Edits to a minibinder against a Sel1 repeat family protein

The target was a Sel1 repeat family protein from Immundisolibacter cernigliae.

Target sequence: MEHLGQGVPQDYVQAVKWYRLAAEQGRAAAQRTLGFMYDKGQGVPQDYVQAVKWYRLAAEQGDAAAQNNLGTMYDYGRGVPQDYVQAHKWYSLAASQALTKSESHEQVVKNRDQAAARMTPAQIAEAKRLAREWTPKSEGLGQ

Starting binder sequence: MTKKEAKKELLKLMFKPMQPAANKLLDIIDDPSVSEEDKDEAKDAIDAVIEGYEELVDYLRKN

Here is the predicted structure of the unmutated complex.
Amino acid sequence: MEHLGQGVPQDYVQAVKWYRLAAEQGRAAAQRTLGFMYDKGQGVPQDYVQAVKWYRLAAEQGDAAAQNNLGTMYDYGRGVPQDYVQAHKWYSLAASQALTKSESHEQVVKNRDQAAARMTPAQIAEAKRLAREWTPKSEGLGQ
Amino acid sequence: MTKKEAKKELLKLMFKPMQPAANKLLDIIDDPSVSEEDKDEAKDAIDAVIEGYEELVDYLRKN
């Protein structure tokens, strides 16, 4: 599904250069968009390991779209081993930040509930605990 | 036109004029004859352009 929070670059090759410069300065939104470009192979060859790297940097800063996208990477085992507990955790964090009634919030909740359908009650409780204990980082470079 | 489609079209309209400006700034950054100070200003300018566009994206996604 197309997400508004992913950006819509028209010249992907040049846009990767722009976004890399901003992402390397720690800008969460740029890190999310660069991660998306690796995820979809837009302007760079598709690379889920790189997508996870950039999504995680943005997600740890509290970028809701990156948190949802990182959740998807865990949900499907793309660039990381599949892990529904991590997927549910990141989807829950993303859902807590979006305005209710927005289309992006509805999709995040759907993703979370679909992951939960594949989990035990103990796994869901663990994911909820991890989300409650999570706090945003102040630095976007993993420092 | 749906609300989602209108937001998408707005983002395309805002992004299109950014491309030639951002590409000129990349040319400055990649030019070995340009001073490091001017390259740093070009990097700051690209950062500002990207941040402004991404703020619009985030606003439309949340609203």

All structures and effects on binding reported here came from computation, not from experiment.

The first mutant carried Q19E in helix 1 of the starting binder, which had no reliable pose from which to read contacts. The predicted consequence was impaired binding. The mutant could not be placed either, so no contact explained the cost of the added negative charge, and the starting sequence remained the working design.

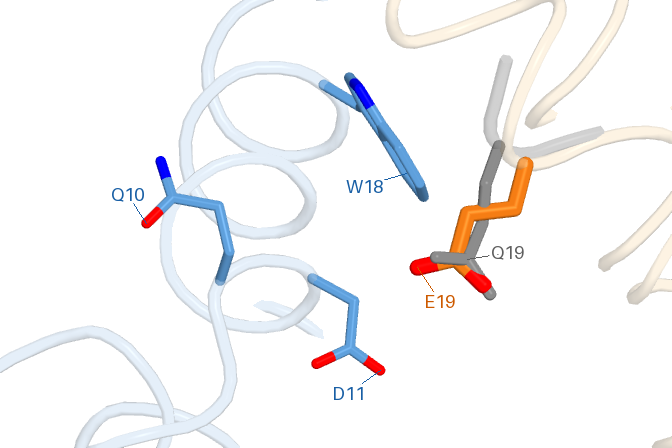
Q19E near target Q10, D11 and W18, with the old side chain gray, the new one orange and target residues blue. These views use one predicted model apiece and draw its polar contacts as dashes; the text counts only contacts that most of the models share.

N23Q lengthened an amide side chain in helix 1, again with no known contacts. Computationally, this mutant bound less favorably than the working design. Its pose remained uncertain, leaving the cause open, and N23 was kept.

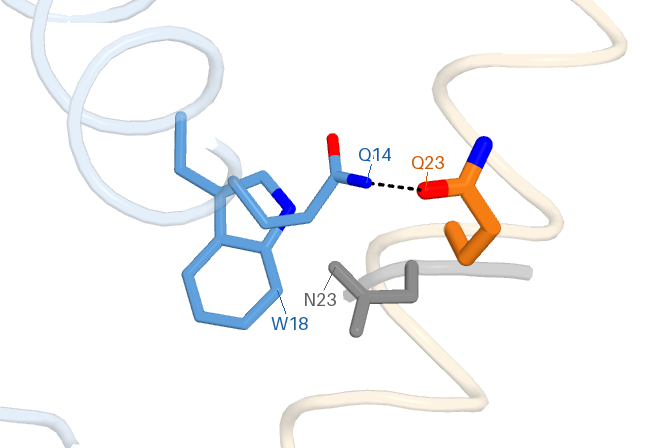
N23Q near target Q14 and W18.

D47G removed a carboxylate from helix 2 of the still unplaced binder. Under this edit, the modelled interface became much stronger. A credible pose emerged, in which G47 made a backbone hydrogen bond to target R27. Losing the side chain probably let the helix lie close against the target. This mutant became the working design.

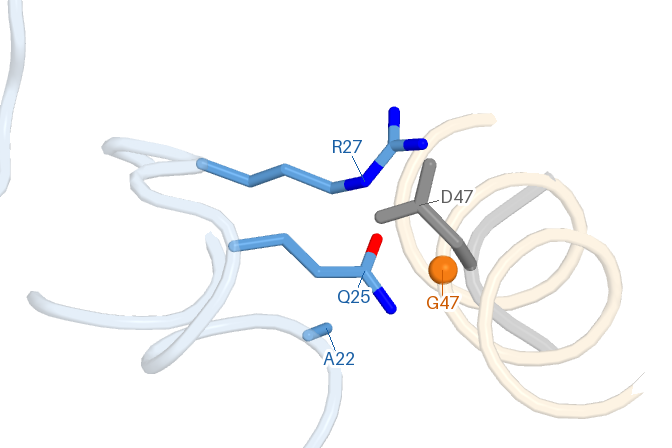
D47G near target A22, Q25 and R27.

Q19K and A48E were introduced together. Binder Q19 had hydrogen-bonded to target D11 and rested on target W18, while binder A48 had only grazed target R27. Predicted binding was enhanced, and both edits were carried forward. K19 formed a salt bridge with D11 and stayed on W18, whereas E48 remained marginal. Binder Y53, E54 and V57 gained contact with target H3, and binder K62 left target L99. Charge pairing with D11 would fit both this gain and the cost of Q19E, although Q19K was not tested alone.

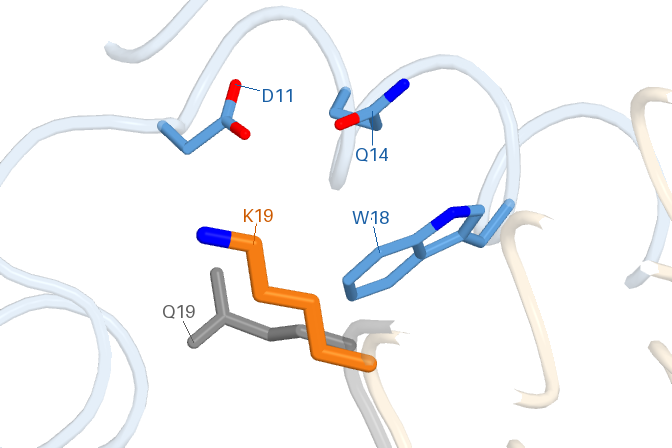
Q19K near target D11, Q14 and W18.

The next mutant combined F15R, I46F and E51V. Binder F15 had lain against target W18, I46 against target W18 and L21, and E51 had formed a salt bridge with target R27. The computed binding was far less favorable than that of the working design, and no dependable pose remained. Added charge or bulk beside W18, or the missing salt bridge, could each have been responsible.

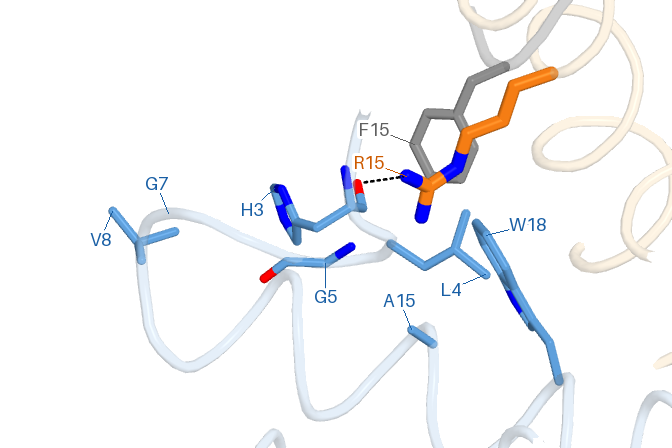
F15R near target H3, L4, G5 and W18.

N23T was paired with Y53S. Binder N23 had contacted target Q14 and hydrogen-bonded to and packed against target W18, while binder Y53 had leaned on target H3. The predicted interface became much weaker and lost its defined pose. Threonine may have been too short for the hydrogen bond and serine too small to cover H3, but the effects were not separated.

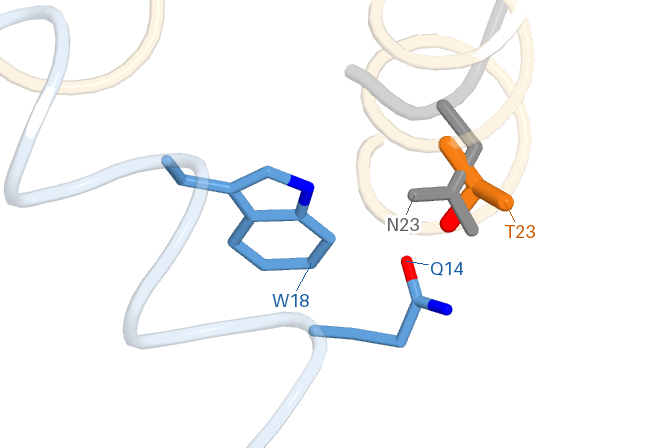
N23T near target Q14 and W18.

G47D returned aspartate to a position where glycine lightly touched target A22, Q25 and R27. A large impairment of binding was predicted, and the binder could no longer be placed. Although aspartate might in principle have paired with R27, the result agreed with the earlier inference that this close approach left little room for it.

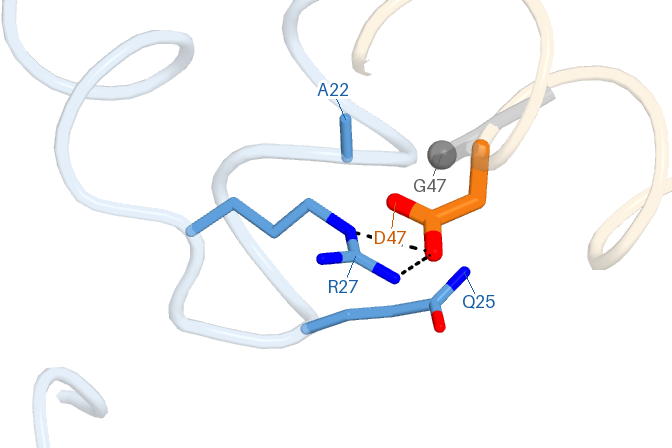
G47D near target A22, Q25 and R27.

F15K replaced the helix 1 phenylalanine that rested on target W18. In the model, the mutant bound comparably to the working design and was not adopted. K15 formed a salt bridge with target E2 and lay against target L4. Binder M18 and K19 also reached L4, and binder Y53 hydrogen-bonded to E2. However, M18 left W18, and binder E54 and V57 lost their hydrogen bond and packing, respectively, with target H3. The gains and losses appeared to cancel.

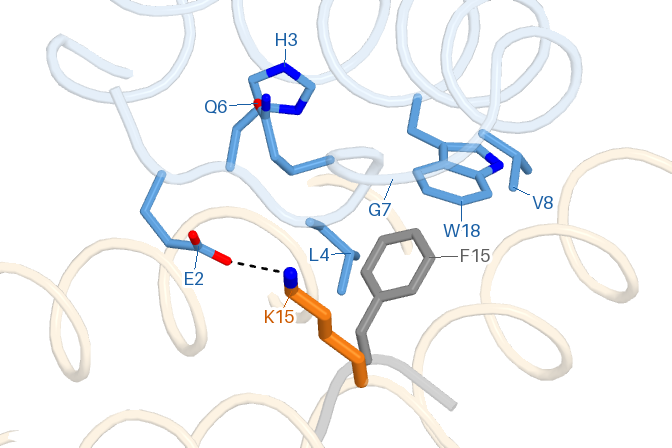
F15K near target E2, L4 and W18.

D58Y replaced a helix 2 aspartate that formed a salt bridge with target R32. The modelled interface became weaker. Y58 found no lasting partner, and a new salt bridge between binder E48 and target R27 apparently did not make up for the lost charge pair. D58 was retained.

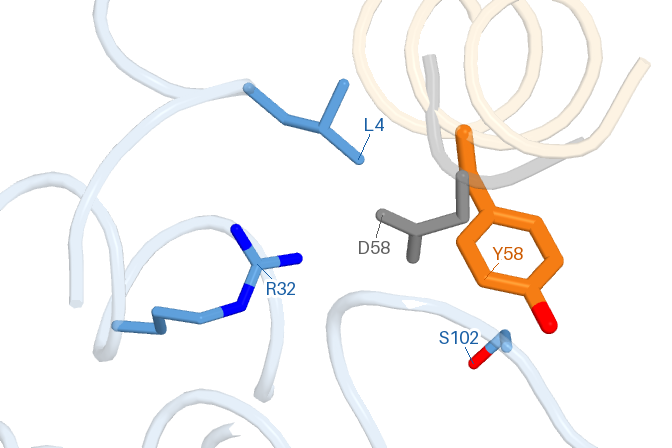
D58Y near target L4, R32 and S102.

A22E, N23R and R61S formed the next mutant. Binder A22 had sat against target W18, binder N23 had engaged target Q14 and W18, and binder R61 had hydrogen-bonded to target H3 while lying near the like charge of target R32. Predicted binding was severely impaired, with no reliable pose. Larger, charged side chains beside W18 plausibly outweighed any relief of repulsion at R32, though no single edit could be blamed.

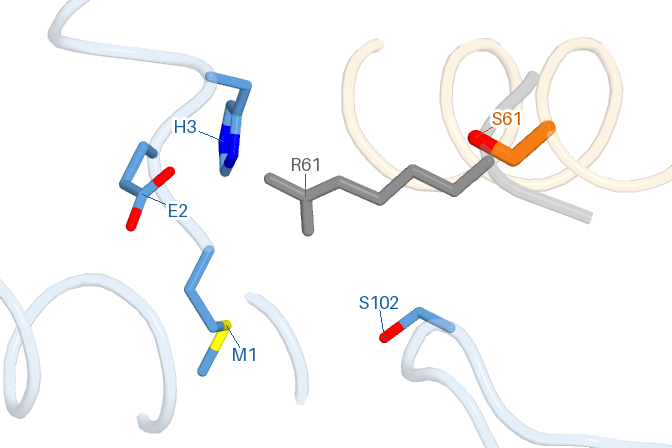
R61S near target M1, E2 and H3, with the mutant laid onto the earlier design's pose.

F15K was then combined with P17A and D44S. Binder F15 had contacted target W18, P17 had no persistent target contact, and D44 had brushed target Q25 and R27. Computationally, this mutant bound more favorably and became the working design. K15 again met target E2 and L4, and binder M18, K19 and Y53 settled on L4, while M18 left W18 and binder E54 and V57 gave up contacts with target H3. A17 and S44 added no contacts. Because F15K alone had been neutral, the gain probably required one or both of the other edits. Replacing proline may have steadied helix 1, but the contacts did not establish this.

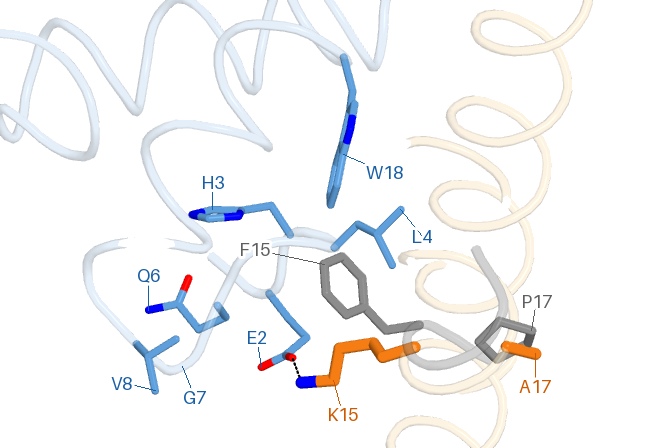
F15K and P17A, with target residues including E2, L4 and W18.

The next mutant carried A22P, I50E and D58M. Binder A22 had touched target W18, and binder I50 had nestled against target W18, Y19 and A22. D58 had no stable contact in this working design. The predicted interface became far weaker and had no clear pose. A proline within helix 1 and a carboxylate in a nonpolar patch were both plausible causes.

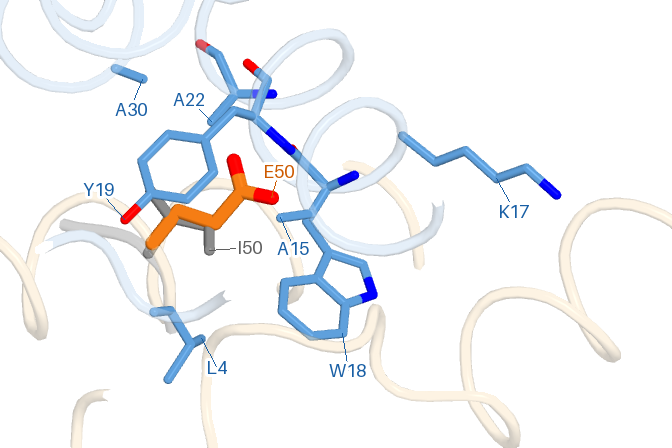
I50E near target W18, Y19 and A22, with the mutant laid onto the earlier design's pose.

I50V shortened the side chain that sat against target W18, Y19 and A22. No net effect on binding was predicted. V50 kept the same partners, suggesting that a slightly smaller branched hydrophobic residue sufficed. The working design kept I50.

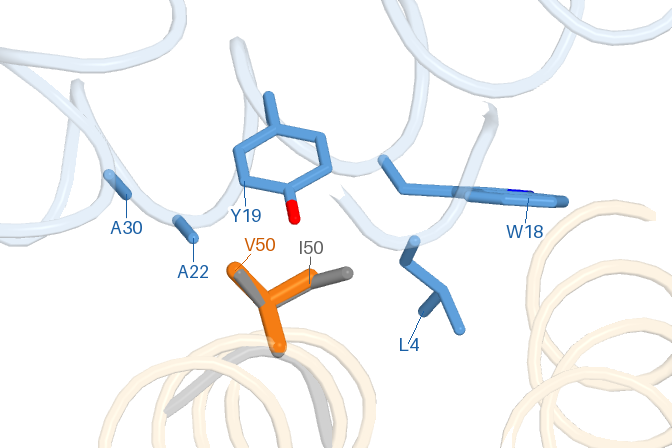
I50V near target W18, Y19 and A22.

K43N was paired with I50K. Binder K43 had lain against target L21 and made a backbone hydrogen bond to target Q25, while I50 had covered target W18, Y19 and A22. The computed binding was much less favorable, and the pose became uncertain. As with I50E, burying a charge was a likely cause, but both substitutions came with other edits.

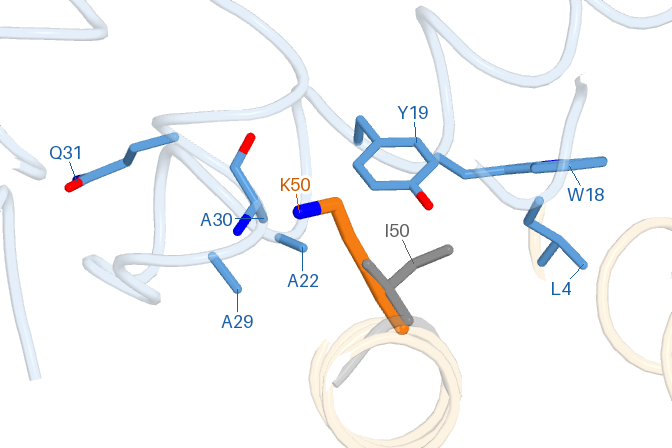
I50K near target W18, Y19 and A22, with the mutant laid onto the earlier design's pose.

I29P altered a helix 1 residue that made only glancing contact with target L21. The modelled interface became much weaker. P29 had no steady contact, but so small a loss hardly explained the result. Proline, which lacks the backbone hydrogen a helix needs, more likely disturbed the binder's own structure.

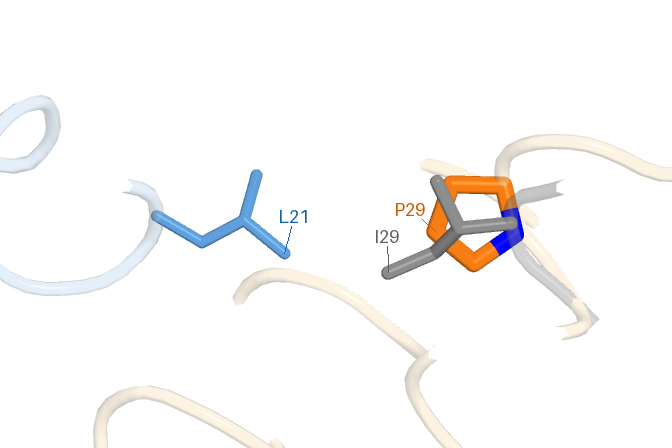
I29P near target L21.

M18Y, L26Q and K43R were tested together. Binder M18 had rested on target L4, L26 on target K17 and W18, and K43 had engaged target L21 and Q25. A large impairment was predicted, and no trustworthy pose was found. A bulkier ring at position 18 or a polar amide at position 26 might have spoiled the packing, and K43R could not be judged separately.

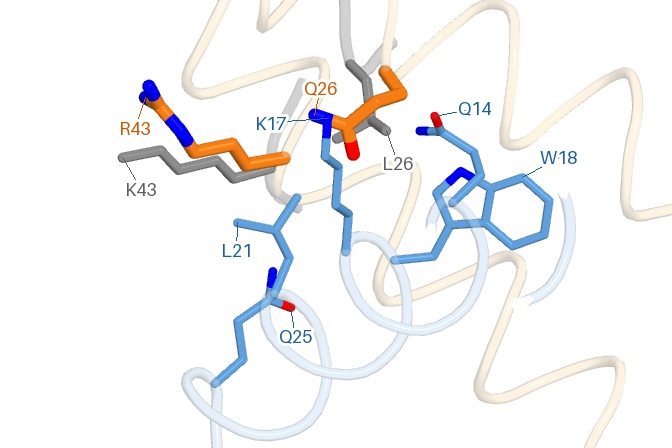
L26Q and K43R near target K17, W18, L21 and Q25.

K15F restored phenylalanine where lysine had formed a salt bridge with target E2 and touched target L4. In the model, this mutant bound more favorably and became the working design. F15 packed against target L4, G5 and W18. Binder M18 returned to W18, and binder Y53 and E54 hydrogen-bonded to target H3, Y53 through the H3 backbone. Binder M18 and K19 left L4, and binder K43 left target L21. Broader nonpolar packing probably helped, but the two residues had been equivalent before P17A and D44S, so the advantage appeared to depend on the surrounding sequence.

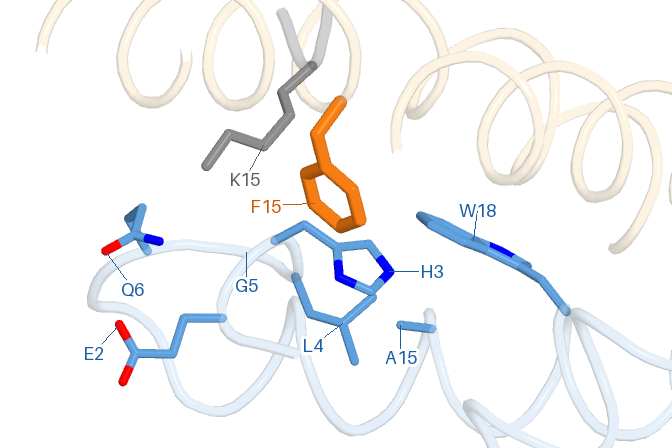
K15F near target E2, L4, G5 and W18.

I50V was tested in this background, where I50 still contacted target W18, Y19 and A22. The predicted interface became neither stronger nor weaker. Valine again preserved the packing, consistent with some tolerance of size here, and I50 was kept.

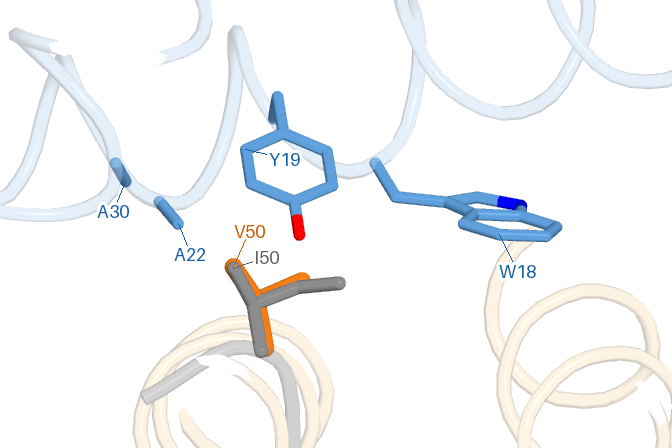
I50V near target W18, Y19, A22 and A30.

The best design overall was the one obtained with K15F, which differed from the start by P17A, Q19K, D44S, D47G and A48E. It had a confidently modelled interface and was predicted to bind far better than the starting binder.

Final binder sequence: MTKKEAKKELLKLMFKAMKPAANKLLDIIDDPSVSEEDKDEAKSAIGEVIEGYEELVDYLRKN

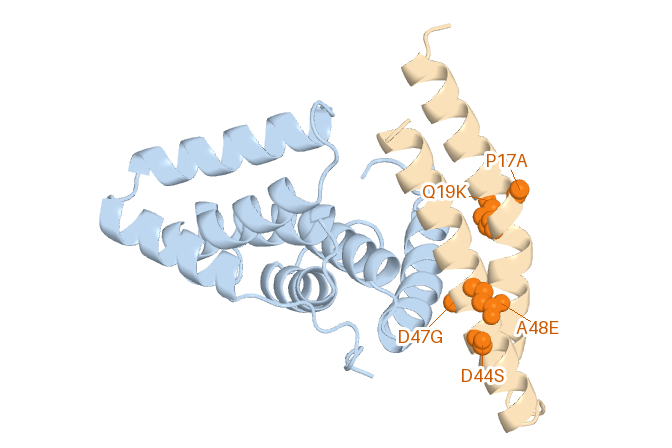
The whole final complex, with the target pale blue, the binder pale orange and side chains that differ from the start as orange spheres.

The predictions favored a binder that enclosed target W18 with the nonpolar side chains of F15, M18, A22, I46 and I50, joined by K19 and a hydrogen bond from N23, with L26 against neighboring target K17. Position 50 accepted isoleucine or valine. Position 15 accepted lysine, although phenylalanine did better alongside A17 and S44. The clearest single preference was for glycine over aspartate at position 47, where helix 2 approached target A22, Q25 and R27.

Around this core, the models favored complementary charges: binder K19 opposite target D11, binder E51 opposite target R27, and binder E54 and D58 opposite target R32. Binder Y53, E54, V57 and R61 held target H3 through packing and hydrogen bonds. The predictions argued against aspartate at 47, glutamate at 19, glutamine at 23, tyrosine at 58 and proline at 29. Less directly, since the evidence came from combined edits, they also disfavored charge at positions 22 and 50 and added bulk in the packing around W18.